# Side-chain replacements in an antibody Fv against a bacterial SCP2 domain-containing protein

The target was a bacterial SCP2 domain-containing protein: MKMAFTSVKEIFAKMPEAFDRGAAAGLNAVIQFNIEGDEGGDWYAVIKDQTCTVSEGVHDSPTLSLRMADKNWIALCKGELNAVFAFMSGKLKAKGDIMLAQRMTKLFSIG

The starting Fv, numbered sequentially along each chain, was: VH: EVQLVQSGAEVKKPGASVKVSCKASGYNITRYSHHWVRQAPGQGLEWIGYILLLFDTTTYARKFQGRVTMTADTSTSTVYMELSSLRSEDTAVYYCARTDRSAGGAIAYWGQGTLVTVSS VL: DVQVTQSPSSLSASVGDRVTITCRSSQSVDESKKNAVLSWYLHKPGKAPQLLIYEVSNRASGVPDRFSGSGSGTDFTLTISSLQPEDFATYYCQQSTPNSYTFGQGTKVEIK

Every effect came from comparing predicted complexes, so both structures and outcomes were computed rather than measured.

## Step 1: heavy L52I

Predicted binding was essentially unchanged by heavy L52I. The leucine in CDR-H2 rested against target M88, and isoleucine kept that contact while also reaching target F87. Either hydrophobic shape seemed to fit, and leucine stayed.

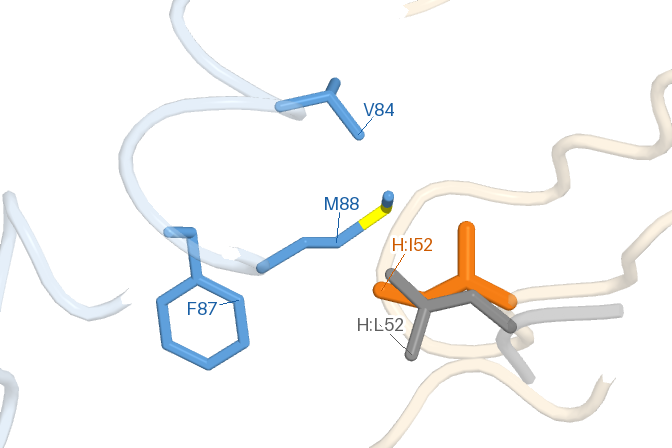
Heavy L52I is shown with the old side chain in gray, the new one in orange, and target V84, F87 and M88 in blue. These views use one predicted model apiece and draw its polar contacts as dashes; a bond that most other predictions lack is treated as absent in the text.

## Step 2: heavy R31L

With heavy R31L, predicted affinity was higher, making this the best design so far. The CDR-H1 arginine had only grazed target F87, G96 and I98. Leucine settled against I98, while heavy T30 and L54 both gained contact with target M99. A long, positively charged side chain was probably a poor match for this nonpolar patch.

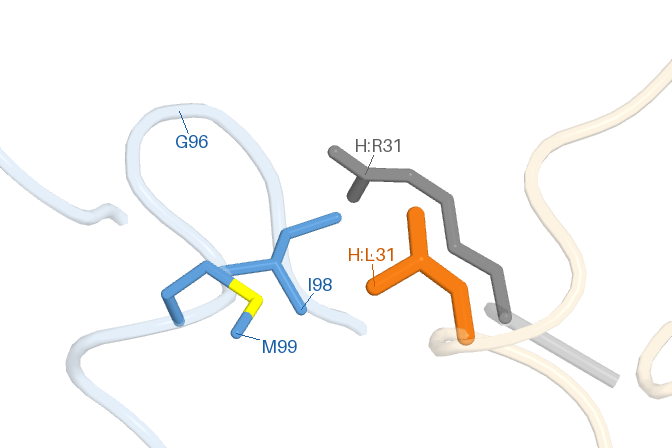
Heavy R31L is shown beside target G96, I98 and M99.

## Step 3: heavy I107L

Heavy I107L had a neutral predicted effect and was not kept. Neither side chain at this CDR-H3 position made lasting contact with the target. Heavy L52 lost its contact with target M88, at no apparent cost.

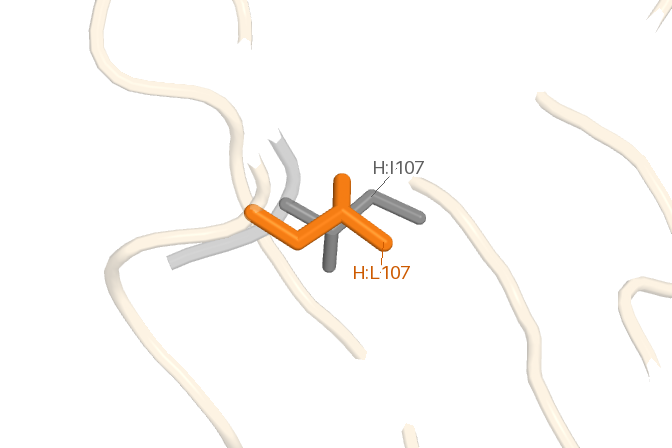
Heavy I107L is shown with no target residue close enough to draw.

## Step 4: light K33N

Light K33N improved predicted binding and was carried forward. The CDR-L1 lysine had brushed target E80 and L81, whereas asparagine had no consistent partner. Its neighbor, light K34, gained a hydrogen bond to target N72 and contact with target A75. The benefit may therefore have been indirect, through the way the loop sat.

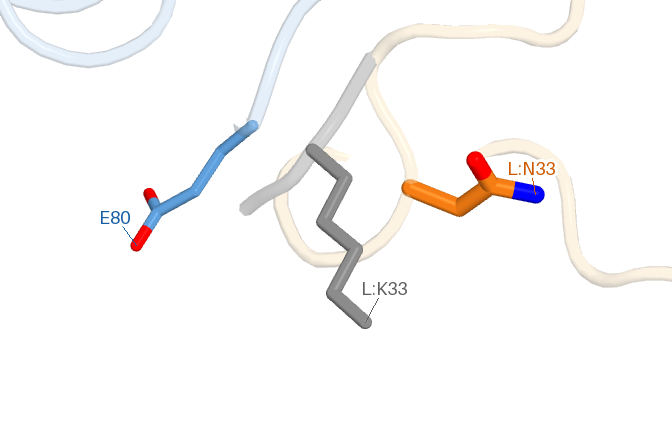
Light K33N is shown near target E80.

## Step 5: heavy G105I

Predicted affinity was much lower with heavy G105I, so glycine stayed. This CDR-H3 glycine lay lightly against target M88 and S89, and isoleucine pressed on both as well as target F85. Heavy R101 gained contacts too, including a hydrogen bond to the backbone of target F87.

However, heavy T30 and L54 lost target M99, and heavy F55 lost target A101. The added bulk probably shifted the heavy chain out of its better fit.

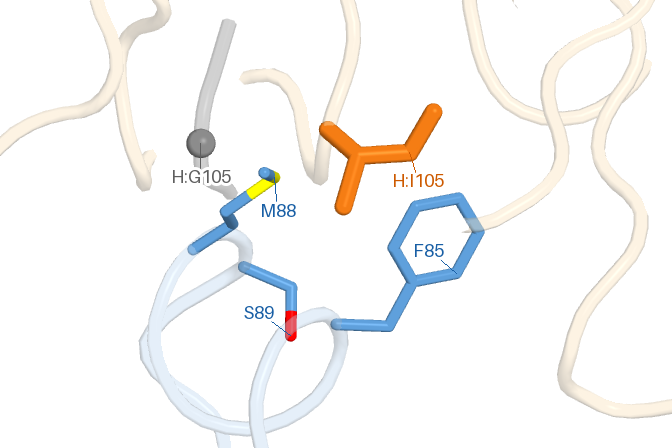
Heavy G105I is shown with target F85, M88 and S89.

## Step 6: heavy G104R

The heavy G104R variant was expected to be a much weaker binder and was dropped. Glycine at this CDR-H3 position only skimmed target S89. The arginine variant could not be placed reliably on the target, so its contacts offered no explanation. Crowding or the loss of glycine's backbone freedom were possible causes.

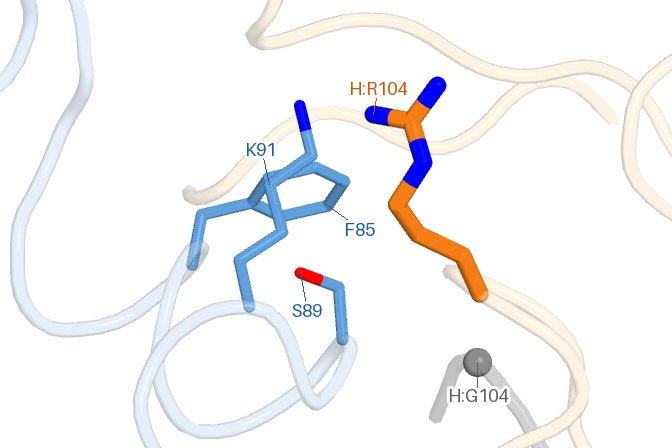
Heavy G104R is shown with target F85, S89 and K91.

## Step 7: light S96W

Light S96W had a negative predicted effect and was set aside. The small CDR-L3 serine sat against target F85, and tryptophan extended that contact to target M88 and S89. Light N35 also reached F85, but heavy F55 lost target A101. The large ring may have needed more room than this site could comfortably give.

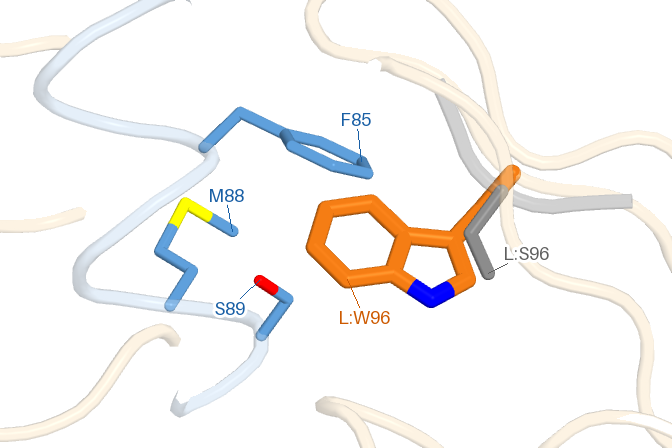
Light S96W is shown beside target F85, M88 and S89.

## Step 8: light K34L

Light K34L left predicted affinity about level, and lysine was retained. In CDR-L1, it had hydrogen-bonded to target N72 and leaned on target A75, while leucine lay against target L81 instead. Either the nonpolar contact compensated, or the hydrogen bond was worth little.

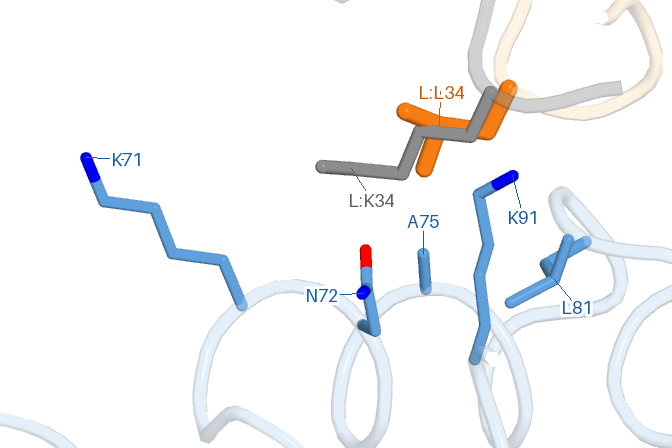
Light K34L is shown with target K71, N72, A75, L81 and K91.

## Step 9: heavy G105T

Predicted binding was sharply reduced by heavy G105T, which was not kept. Where glycine had grazed target M88 and S89, threonine made firm contact with target F85 and M88. The surrounding contacts shifted: among other gains, heavy F55 reached target A83, but heavy L52 lost M88, and heavy T30 and L54 again lost target M99. Even a modest, polar side chain seemed too large here.

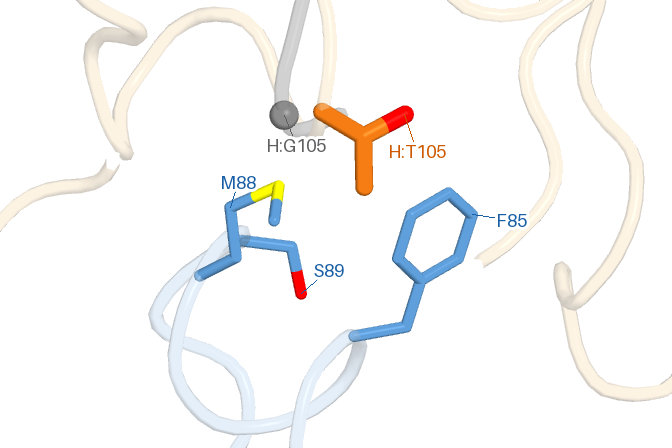
Heavy G105T is shown with target F85, M88 and S89, with the old binder laid onto the new pose.

## Step 10: light S96R

The predicted effect of light S96R was strongly negative, and serine remained. Arginine kept only a glancing touch on target F85, the serine's partner, and light Y101 lost target M88. Together with the tryptophan result, this suggested limited space, with charge perhaps an added burden beside these hydrophobic residues.

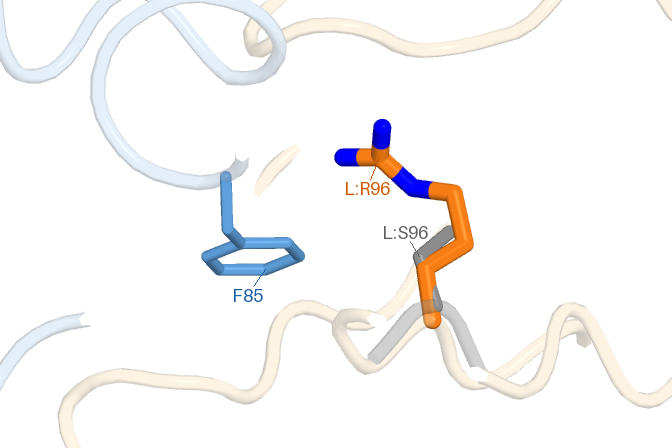
Light S96R is shown next to target F85.

## Step 11: heavy T99A

Heavy T99A was expected to give a stronger binder, and the variant became the best design so far. Neither threonine nor alanine made steady contact with the target, so the contacts did not explain the gain. A smaller residue at the base of CDR-H3 might have let the loop settle more favorably.

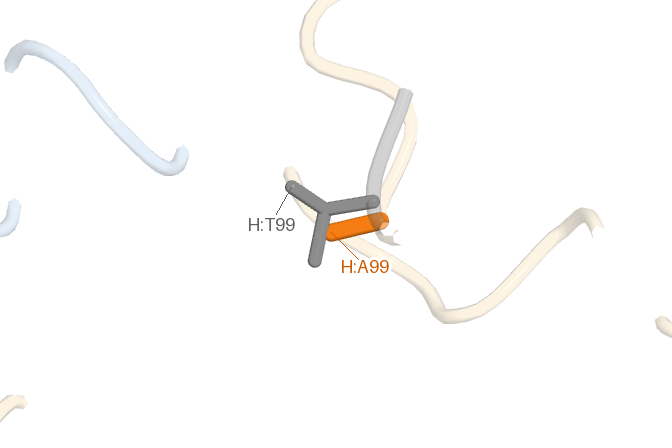
Heavy T99A is shown with no target residue near enough to draw.

## Step 12: light A36G

With light A36G, predicted binding hardly moved, and alanine stayed. This CDR-L1 residue only brushed target F85, and glycine did the same while also grazing target K91. The methyl group appeared to matter little.

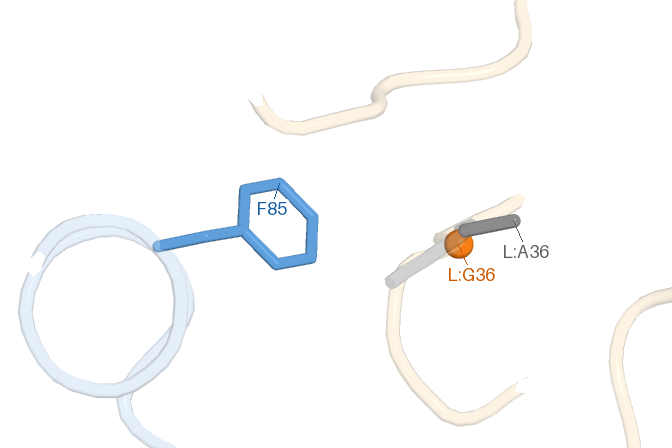
Light A36G is shown near target F85.

## Step 13: heavy G105M

Heavy G105M gave far lower predicted affinity and was discarded. Methionine replaced glycine's faint contacts with close ones to target F85, M88 and S89. Meanwhile, light S96 lost F85, heavy F55 lost target A101, and light K34 lost its hydrogen bond to target N72. Branched, polar and flexible side chains had all fared badly here, which pointed to size as the shared problem.

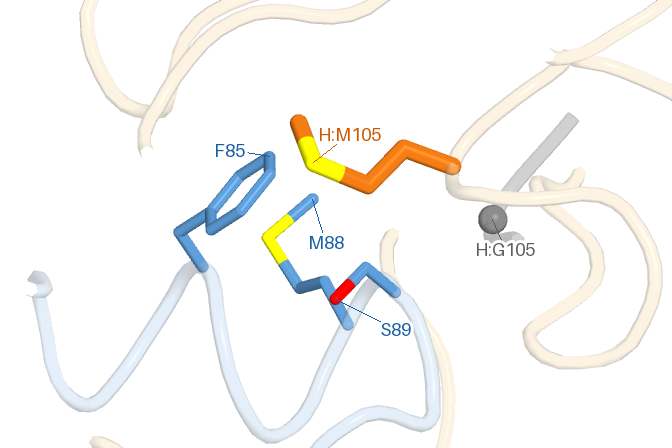
Heavy G105M is shown with target F85, M88 and S89.

## Step 14: light K34P

The predicted effect of light K34P was roughly neutral, so it was not adopted. In the best design so far, lysine lay along target K71, N72 and A75 and hydrogen-bonded to N72. Proline, like leucine, met target L81 instead, and heavy L54 lost target I98. The position seemed to accept quite different chemistries.

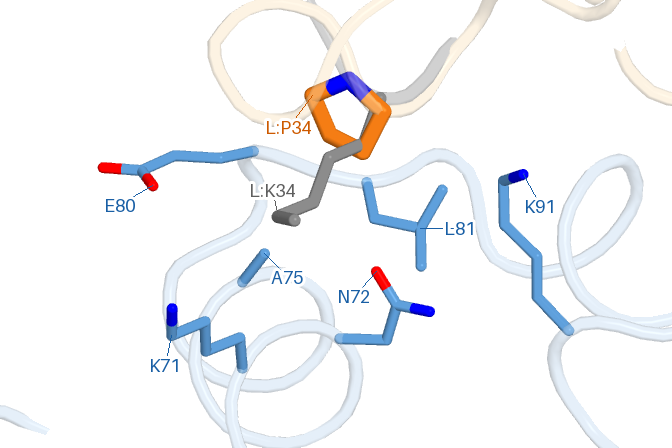
Light K34P is shown with target K71, N72, A75, E80, L81 and K91.

## Step 15: light N35W

Light N35W reduced predicted binding and was not kept. The CDR-L1 asparagine had hydrogen-bonded to the backbone of target E80 and N82 while resting on target L81. Tryptophan kept the E80 bond and covered target A75, L81 and K91, but gave up the N82 bond.

Light K34 also lost its links to target N72 and A75, although heavy S33 gained target M88. The broader contact apparently did not make up for the compact amide's polar fit.

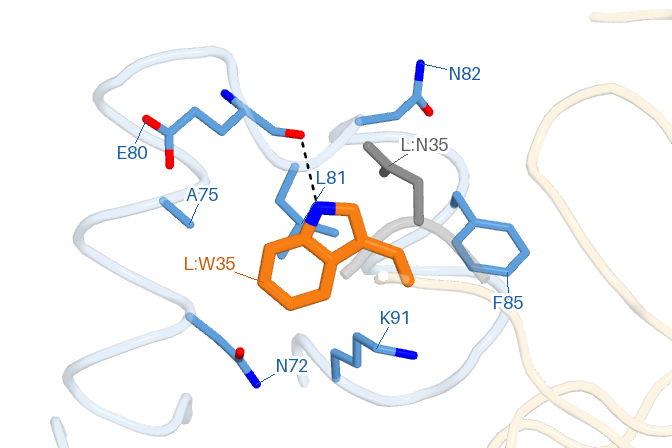
Light N35W is shown with target N72, A75, E80, L81, N82, F85 and K91.

## Step 16: heavy L31E

Predicted affinity was about the same with heavy L31E, and leucine stayed. Glutamate only skimmed target F87 and I98, giving up leucine's closer contact with I98, and heavy F55 lost target A101. This suggested that the gain in step 2 owed more to removing arginine than to adding a hydrophobic contact.

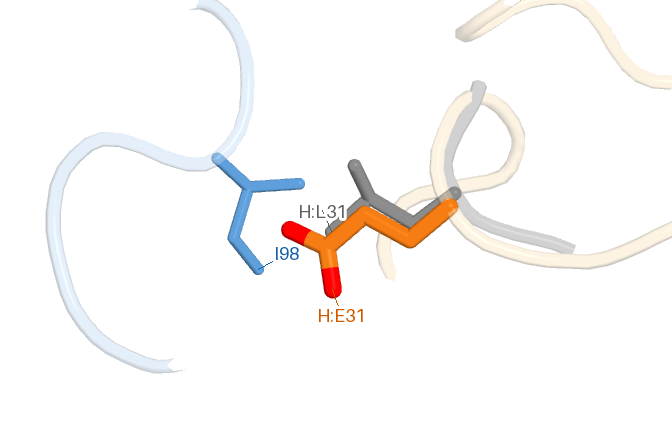
Heavy L31E is shown beside target I98.

## The resulting design and what the predictions favored

The best design overall combined heavy R31L, heavy T99A and light K33N, and its predicted affinity was much higher than that of the starting Fv.

Its sequence was: VH: EVQLVQSGAEVKKPGASVKVSCKASGYNITLYSHHWVRQAPGQGLEWIGYILLLFDTTTYARKFQGRVTMTADTSTSTVYMELSSLRSEDTAVYYCARADRSAGGAIAYWGQGTLVTVSS VL: DVQVTQSPSSLSASVGDRVTITCRSSQSVDESNKNAVLSWYLHKPGKAPQLLIYEVSNRASGVPDRFSGSGSGTDFTLTISSLQPEDFATYYCQQSTPNSYTFGQGTKVEIK

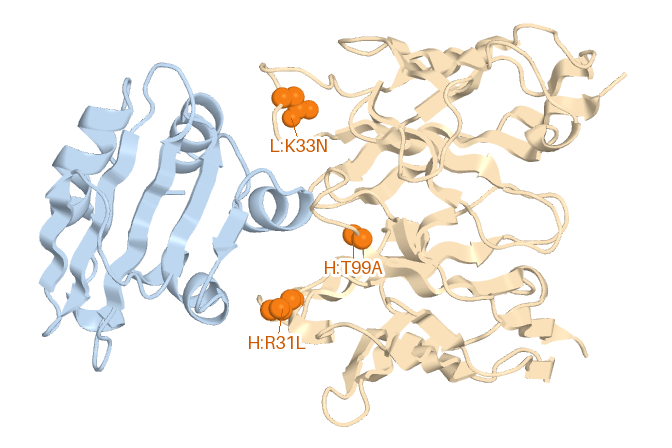
The whole final complex is shown with the target in pale blue, the binder in pale orange, and the side chains that differ from the start as orange spheres.

In the predictions, this target favored aromatic and aliphatic side chains over its hydrophobic surface. Heavy Y50, heavy L52 and light Y101 surrounded target M88, while light V37, S96 and P98 met target F85. Heavy L54 and F55 covered target F87 and the nearby surface around I98 and Q102, with heavy T30 and L31 alongside, and heavy R101 lay across target F87 and M88. Most of these positions were never varied, so their roles rested on modelled contacts alone.

The predictions also favored small residues in the CDR3 loops: glycine at heavy 104 and 105, alanine at heavy 99 and serine at light 96. Asparagine was preferred to tryptophan at light 35, where it bonded to the target backbone, and to lysine at light 33. Heavy 31 did well with leucine or glutamate, while heavy 52 and 107 and light 34 and 36 tolerated the replacements tried.

The predictions argued against arginine at heavy 31 and, most strongly, against arginine at heavy 104 or light 96 and added bulk at heavy 105. Larger side chains often touched more of the target while disturbing contacts elsewhere, and predicted binding fell.